Q: What stands out on this target is a greasy isoleucine on a strand, set among polar and charged neighbours. The target is the ribosome-associated translation inhibitor RaiA from a Deltaproteobacteria bacterium, possibly one domain of it.
Target sequence: MKLSVTFRHLETDRAVKQYIQEKVKKLEKYMMNPKEGHVVLSVEKFLHSAEMTMVGDGMTYISEGKDRDLYTAIDQMVEKMDRQIREKREKGKRKNLSQRRKKAKPVE
Starting binder, a 66-residue minibinder: GEEEAEELFARLKALAEASGNPNALILVRYYESAREAHEEGTISEEDFREVQAFYLRVLAEELANQ

Backbone model:
Amino acid sequence: MKLSVTFRHLETDRAVKQYIQEKVKKLEKYMMNPKEGHVVLSVEKFLHSAEMTMVGDGMTYISEGKDRDLYTAIDQMVEKMDRQIREKREKGKRKNLSQRRKKAKPVE
Amino acid sequence: GEEEAEELFARLKALAEASGNPNALILVRYYESAREAHEEGTISEEDFREVQAFYLRVLAEELANQ
């Protein structure tokens, strides 16, 4: 997946980029066709924000994390994104299986 | 160019507002926040162009999928 990271009011940090890339690579395993993602990291006063938008499987996923610690904000963002991907994938499985069983199991 | 991007965004924003699609409305807000940050000088021209292109693509796709 193509992933880009924007730093707002923060100096660009290769270690932070690598941390995000490794966490996001784990998320891709739950997606059939990940396309593209973007992360915006920012700080205002002492509150760090991490906002992510990701597209794949015909779906858009949006999450955020906030904390005084940048890595904690990133972890929250990733955890919320993981939950969304898993929930949408599980809902898709249930709809597909239910529809198949209703259509493929005629009452005899 | 920038004028074409802003014209496209204006069209996508109008579609998002008409549709009431929650994800599209969030993406509109993210685009506007990035533009404001660029106008204030808090992100570079290069970073803004990248995020602008991303949000326009994602917003267009989101509205096309409803």
How does the binder meet that isoleucine?

A: The isoleucine is the target's I62, and four residues on the binder's helix 2 rest against it: N23, I26, L27 and Y30. Helix 3 covers the neighbouring strands, with F54 over the target's E36, G37, H38 and T53. Both the structures and the verdicts here are computed, not measured, so whether any of these designs really binds is unknown.

Q: Start on helix 3, with R57H. The binder's R57 forms a salt bridge with the target's E36. What does histidine do there?

A: Predicted affinity falls, and the model finds no placement it trusts for this variant. A likely reason is charge: arginine is reliably positive, while histidine is mostly neutral at ordinary pH and so a weaker partner for an acid. R57 stays.

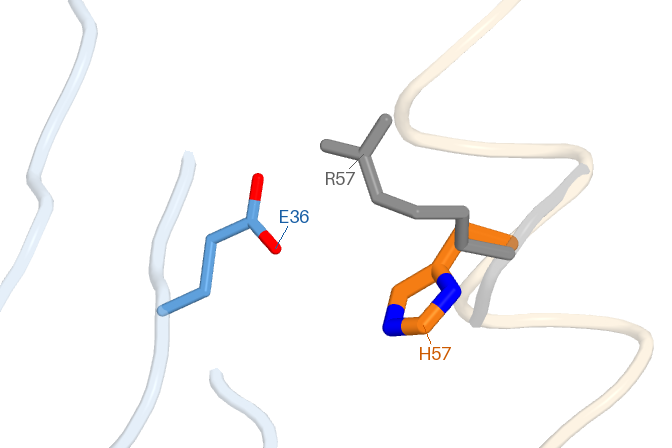
Close-up of R57H, with the old side chain in gray, the new one in orange and the target's E36 in blue. The close-ups each come from a single predicted structure, whose polar contacts are dashed; the description keeps to bonds found in a majority of the models.

Q: Next is F54R, also on helix 3. F54 lies against the target's E36, G37, H38 and T53. How does arginine fare?

A: Computed binding goes down by a large margin, with no reliable pose to read contacts from. Probably a long charged chain cannot replace the broad nonpolar surface of the ring, even with an acid nearby. The current lead is still the starting design.

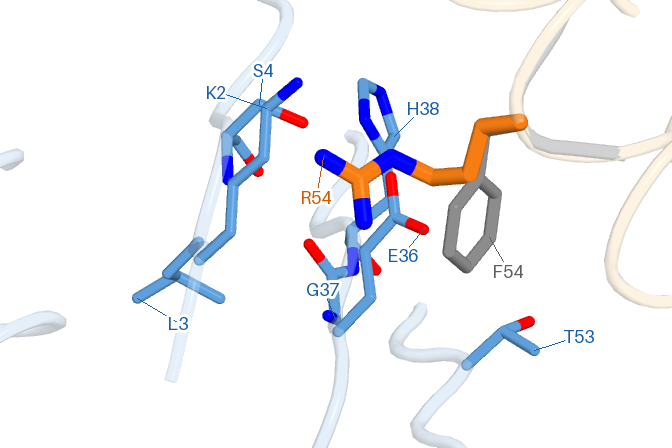
F54R laid onto the earlier design's pose, near the target's K2, L3, S4, E36, G37, H38 and T53.

Q: Now a double variant, A34R/F54K. A34, on helix 2, only grazes the target's R8, and F54 has the contacts just described. What happens?

A: There is a large drop in predicted affinity, again without a dependable pose. The mutations come together, so the blame cannot be divided. Still, R34 would bring positive charge towards the target's R8, and K54 repeats the swap of an aromatic ring for a charged chain. Neither is kept.

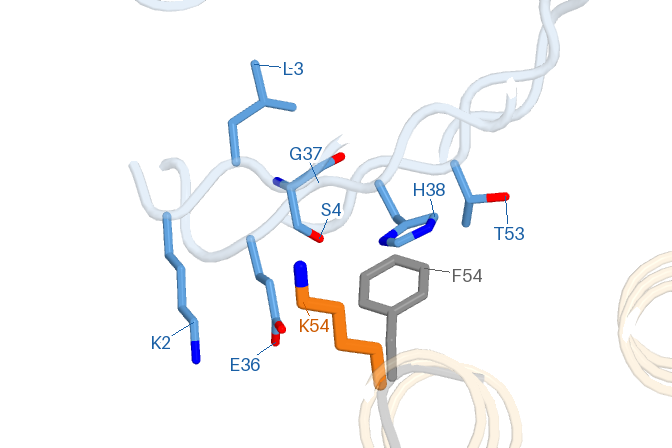
F54K laid onto the earlier design's pose, near the target's K2, L3, S4, E36, G37, H38 and T53.

Q: F54L keeps that position nonpolar but removes the ring that covers E36, G37, H38 and T53. Is leucine enough?

A: Not by this prediction: computed binding goes down, plainly, and the pose is uncertain. Leucine is greasy but smaller and not aromatic, so it probably covers less of the target. F54 remains in the current lead.

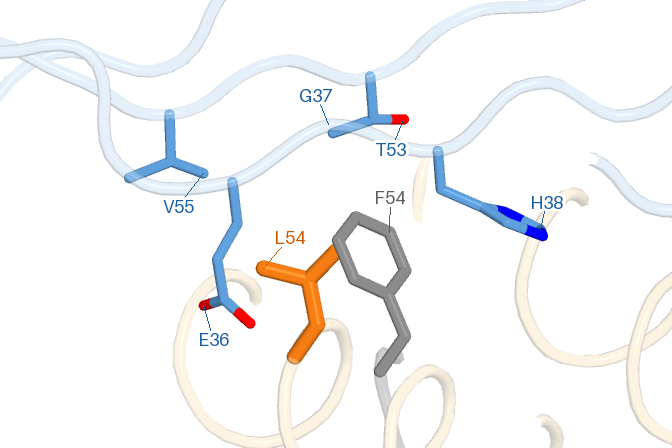
Close-up of F54L beside the target's E36, G37, H38, T53 and V55.

Q: On helix 2, Y30 packs against the target's E51 and I62. What does Y30P do?

A: It lowers predicted affinity, and no pose earns confidence. Proline fits poorly inside a helix, and it also lacks tyrosine's large ring, so both the support and the contact may suffer. The current lead keeps Y30.

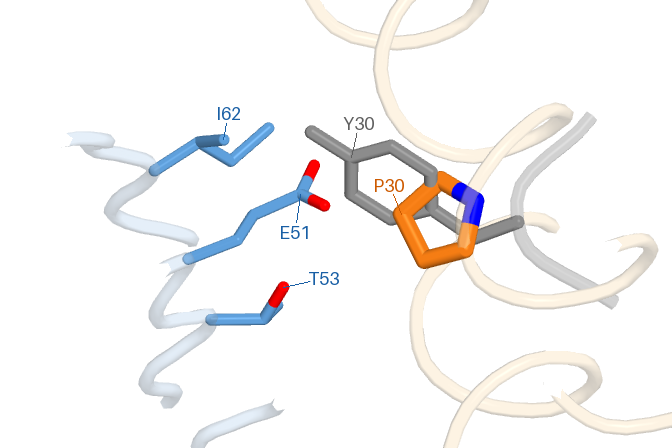
Close-up of Y30P beside the target's E51, T53 and I62.

Q: Take R57D/N65L on helix 3. R57 pairs with the target's E36, while N65 hydrogen-bonds through its side chain to the backbone of the target's G58. How does the pair do?

A: Computed binding goes down, and the contacts cannot be read with confidence. D57 would set a negative charge near the negative E36, and L65 cannot make a side-chain hydrogen bond. Either could hurt, but the pair does not show which one does. Both mutations are dropped.

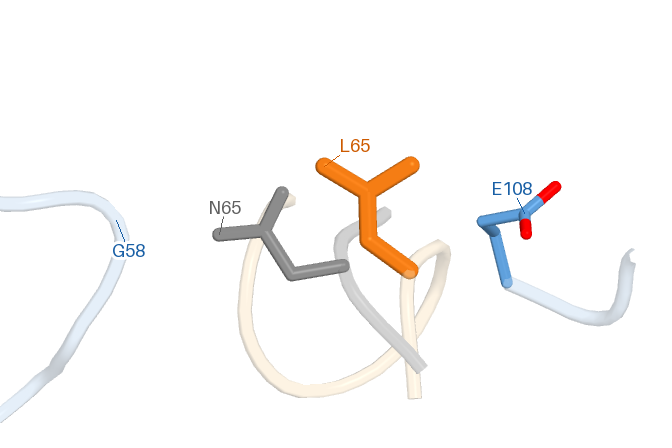
Close-up of N65L beside the target's G58 and E108.

Q: V58I is a subtle one: V58, on helix 3, packs on the target's V55, and isoleucine is just one carbon larger. Does the extra bulk matter?

A: Predicted affinity falls, even though the side chain is still nonpolar. With no trusted pose, the contacts do not explain it; tight space is one possible reading. V58 stays for now.

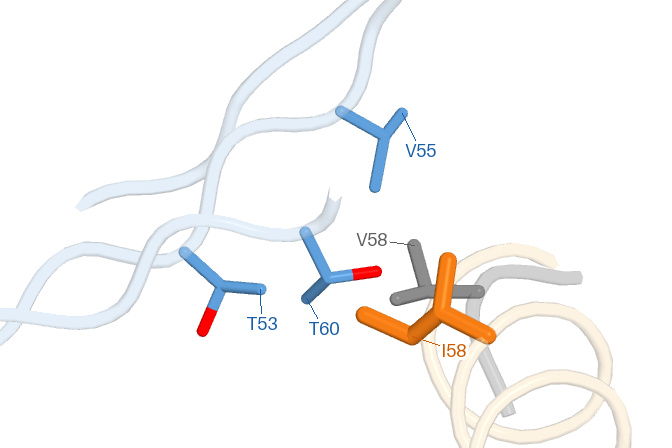
Close-up of V58I beside the target's T53, V55 and T60.

Q: Back on helix 2, I26 is one of the residues resting on the target's I62. What does I26G do?

A: Computed binding goes down, and the placement is unreliable. Glycine has no side chain to offer I62 and tends to loosen helices, so lost nonpolar contact is a reasonable inference. I26 is retained.

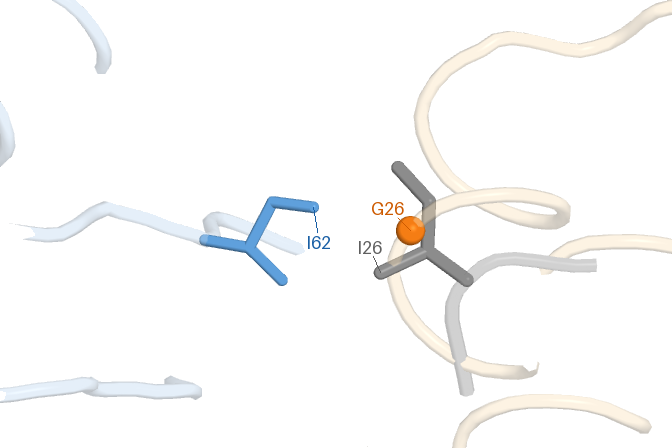
Close-up of I26G beside the target's I62.

Q: Another pair, T42L/F54Q. T42, in the loop between the helices, touches the target's H9, and F54 covers E36, G37, H38 and T53. What is the result?

A: Predicted affinity falls sharply, and the model offers no firm pose. Glutamine is polar and has no ring, which may weaken the cover over the strands, but the effect of L42 cannot be separated out here. The starting design is still the current lead.

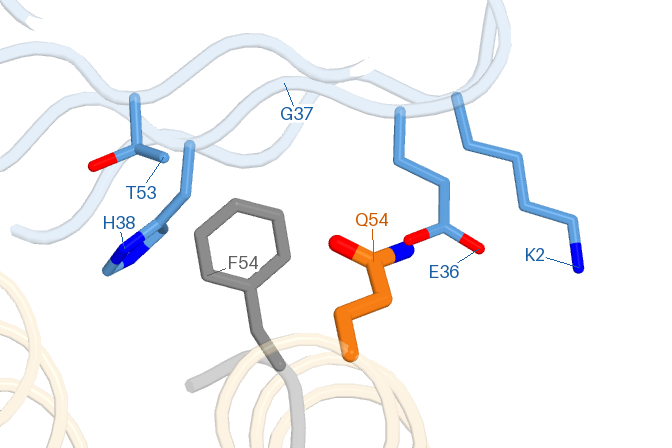
Close-up of F54Q beside the target's K2, E36, G37, H38 and T53.

Q: Return to position 30 with Y30R. The tyrosine packs on the target's E51 and I62. What does arginine do?

A: Here computed binding goes up, and Y30R becomes the current lead. R30 packs on E51 and forms a salt bridge with it, and its side chain hydrogen-bonds to T53 and to the backbone of M52 and S63. Its contact with I62 is gone, but opposite charges probably suit this acidic spot better than a ring does.

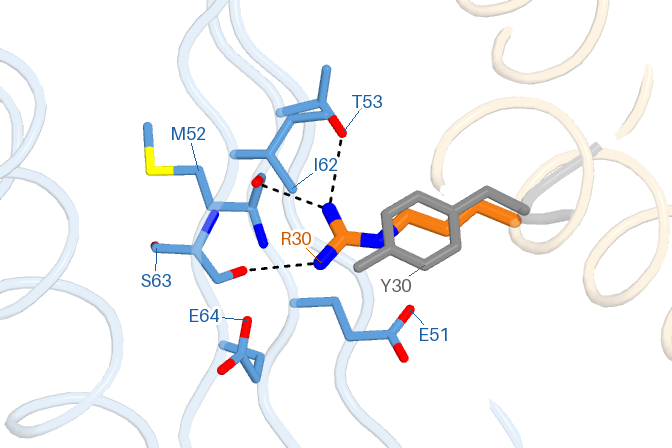
Close-up of Y30R beside the target's E51, M52, T53, I62, S63 and E64.

Q: With R30 in place, consider E61I near the end of helix 3. E61 forms a salt bridge with the target's K35. What follows from giving that up?

A: Predicted affinity rises by a large margin, and I61 joins the current lead. The isoleucine packs on the target's G58 and T60, and the binder's Y55 now also packs on T53, though L27 loses its touch there. The likely gain is nonpolar contact, worth more in this model than the K35 pairing.

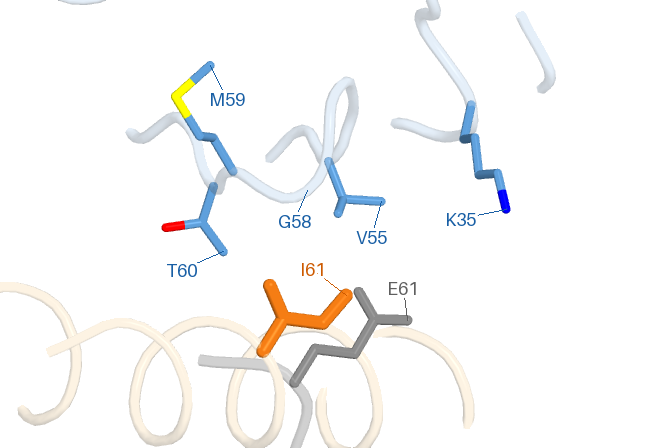
Close-up of E61I beside the target's K35, V55, G58, M59 and T60.

Q: On helix 2, N23L/R30K changes two residues at once. N23 packs on the target's I62; R30 holds E51, T53 and the backbone of M52 and S63. How does this variant compare?

A: Much worse: computed binding goes down steeply. L23 still rests on I62. K30 keeps the salt bridge with E51 and touches I62, but the other hydrogen bonds vanish, as do Y55's packing on T53 and I61's on T60. Lysine has fewer hydrogen-bonding groups than arginine, a plausible part of the loss, though L23 may share in it. Neither is adopted.

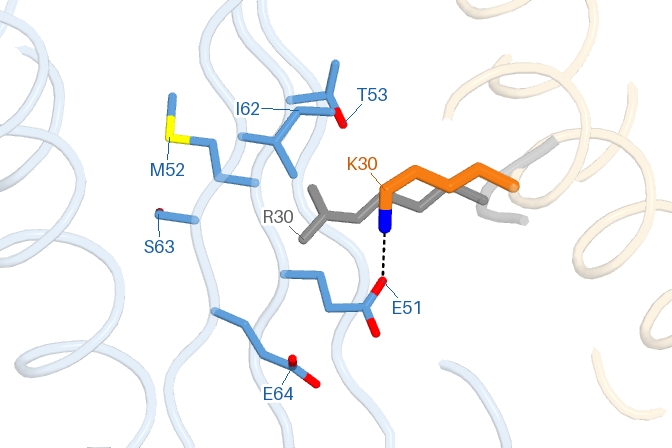
Close-up of R30K beside the target's E51, M52, T53, I62, S63 and E64.

Q: Y55, on helix 3, packs on the target's H38 and T53 and hydrogen-bonds to H38. What does Y55W do?

A: It brings a large fall in predicted affinity. W55 still packs on H38 and T53, but the hydrogen bond to H38 is missing. Tryptophan keeps the aromatic surface without tyrosine's hydroxyl, and it is bulkier, so either difference may matter. Y55 stays in the current lead.

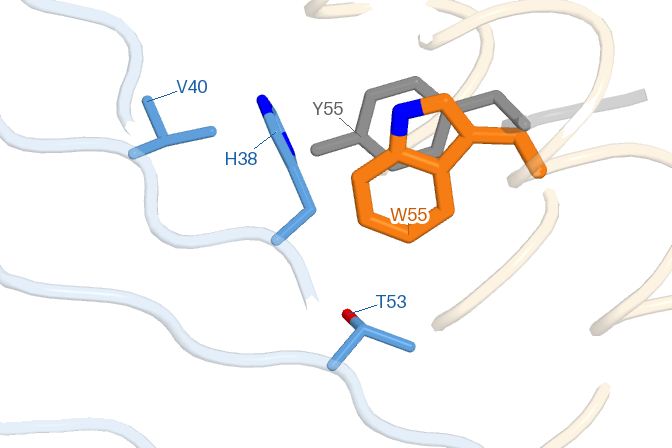
Close-up of Y55W beside the target's H38, V40 and T53.

Q: E62, near the end of helix 3, hydrogen-bonds to the target's T60. What about reversing its charge with E62R?

A: Computed binding goes down. R62 keeps the hydrogen bond and even packs on T60, but it sits close to the target's K88, another positive charge. That repulsion is the probable cost. E62 is kept.

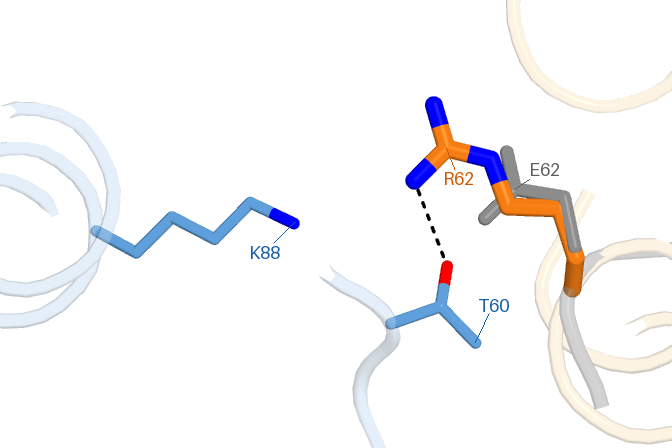
Close-up of E62R beside the target's T60 and K88.

Q: Now F54Q by itself, in the current lead with R30 and I61. F54 still packs on the target's E36, G37, H38 and T53. Does glutamine manage alone?

A: No, predicted affinity falls heavily. This time the pose is readable: Q54 packs on E36 and H38 and hydrogen-bonds to T53, but loses G37. R57 gains packing on E36, while R30 loses its hydrogen bond to T53. A new polar contact seems not to repay the lost aromatic surface.

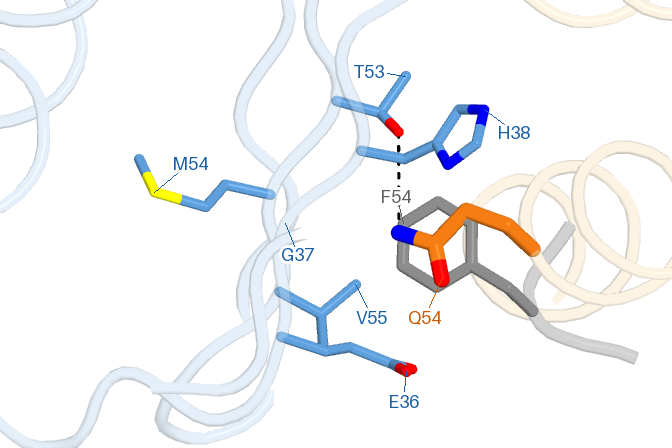
Close-up of F54Q beside the target's E36, G37, H38, T53, M54 and V55.

Q: Y55K replaces the ring at 55 with a flexible, charged chain. Y55 packs on the target's H38 and T53 and hydrogen-bonds to H38. What is the outcome?

A: Computed binding goes down, plainly. K55 hydrogen-bonds to both H38 and T53 and packs on H38, but no longer packs on T53. So hydrogen bonding alone does not seem sufficient; the missing aromatic surface is a likely reason. Y55 remains.

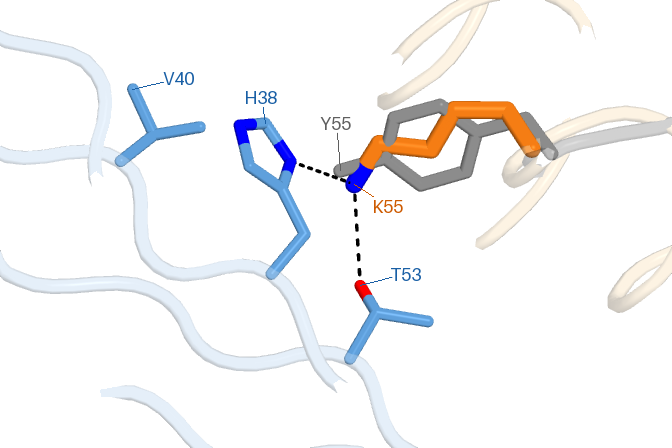
Close-up of Y55K beside the target's H38, V40 and T53.

Q: T42S/V58A trims two side chains. In the current lead, T42 packs on the target's R8, and V58 on T53, V55 and T60. What does the trimming do?

A: Predicted affinity rises, and both mutations enter the current lead. S42 still packs on R8, while A58 makes only faint contact with its old neighbours. Elsewhere, the binder's E40 now packs on the target's H9, and F54 reaches V55. Smaller side chains may leave room for these contacts, but the credit cannot be split between the two.

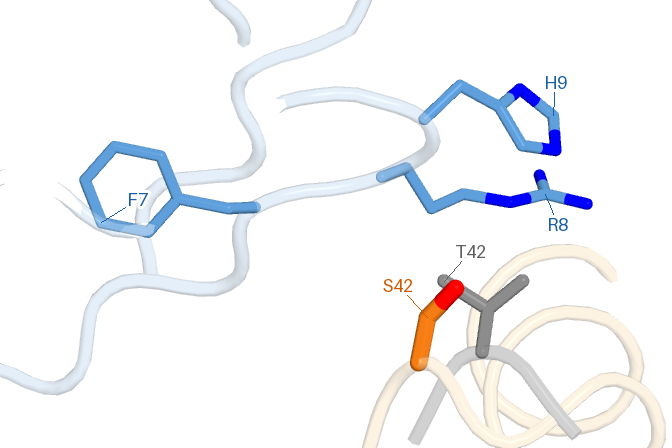
Close-up of T42S beside the target's F7, R8 and H9.

Q: L27H/A37R changes two helix 2 residues. L27 packs on the target's I62, and A37 on its R8. How does this variant do?

A: Computed binding goes down by a wide margin. H27 hydrogen-bonds to T60 and packs on T60 and I62, so it does not lose its site. R37, however, puts positive charge beside R8, and the binder's E40 loses its salt bridge with R8 and its contacts with H9. Like charges probably contribute, though H27's share is unknown. Both are rejected.

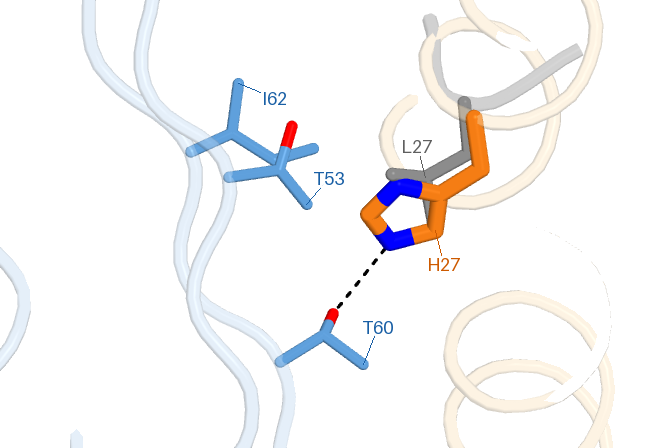
Close-up of L27H beside the target's T53, T60 and I62.

Q: Consider E36Q/A58D. The binder's own E36, on helix 2, forms a salt bridge with the target's R8; A58 lightly grazes T53, V55 and T60. What changes?

A: Predicted affinity falls a great deal, and no pose can be relied on. Q36 has no charge with which to pair with R8, and D58 brings a charge to a spot beside V55. Either is a plausible cause, and the pair does not separate them. The current lead stands unchanged.

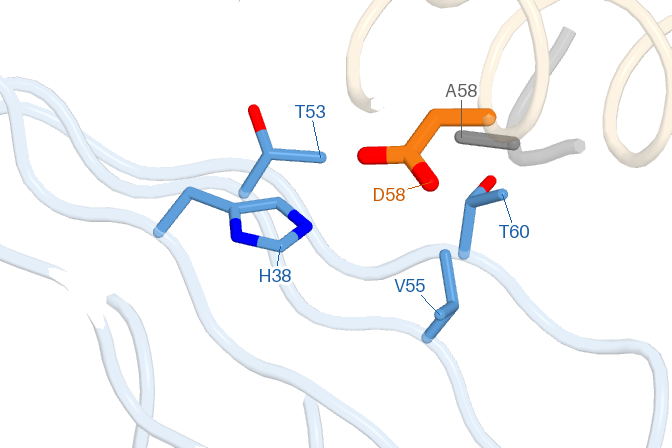
Close-up of A58D beside the target's H38, T53, V55 and T60.

Q: Which design is the overall best, then?

A: The lead carrying Y30R/E61I/T42S/V58A, with a computed gain over the start that is large and a predicted interface that is confident.
Final binder sequence: GEEEAEELFARLKALAEASGNPNALILVRRYESAREAHEEGSISEEDFREVQAFYLRALAIELANQ

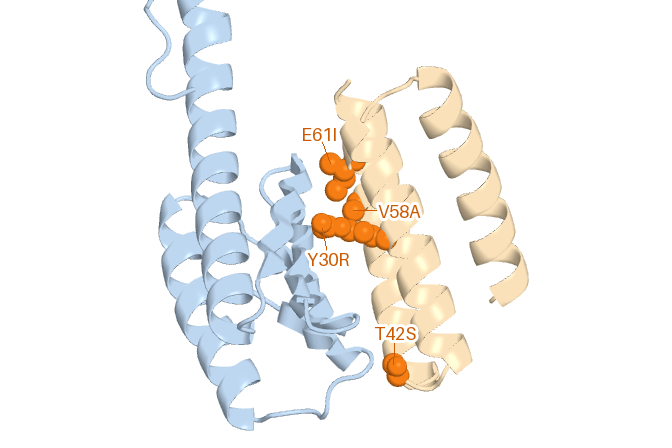
The whole final complex, with the target pale blue, the binder pale orange and the side chains that differ from the start shown as orange spheres.

Q: What does this target want from a binder?

A: The predictions favor a nonpolar core with well-matched charges around it. At 54, they favor phenylalanine over the target's E36, G37, H38 and T53: leucine, glutamine and arginine each do worse alone. At 55, tyrosine suits H38 and T53, combining a ring with a hydrogen bond; tryptophan and lysine each keep only part of that. I26 and L27 supply grease for I62, though L27 is tested only within a pair.

At 30, arginine suits E51 and its surroundings better than tyrosine, and proline is best avoided. At 57, a positive arginine facing the target's E36 is favored over histidine. Near the target's R8, the binder's acids E36 and E40 look useful and added positive charge looks risky, but that evidence comes from paired mutations. At 62, glutamate is favored over arginine, which sits near K88.

At 61, isoleucine is favored over glutamate beside G58 and T60. At 58, extra bulk is disfavored; alanine does well, but only alongside S42, and aspartate fails only alongside Q36. N65's hydrogen bond to G58 looks worth keeping, with the same caution, since its loss is tested only together with R57D.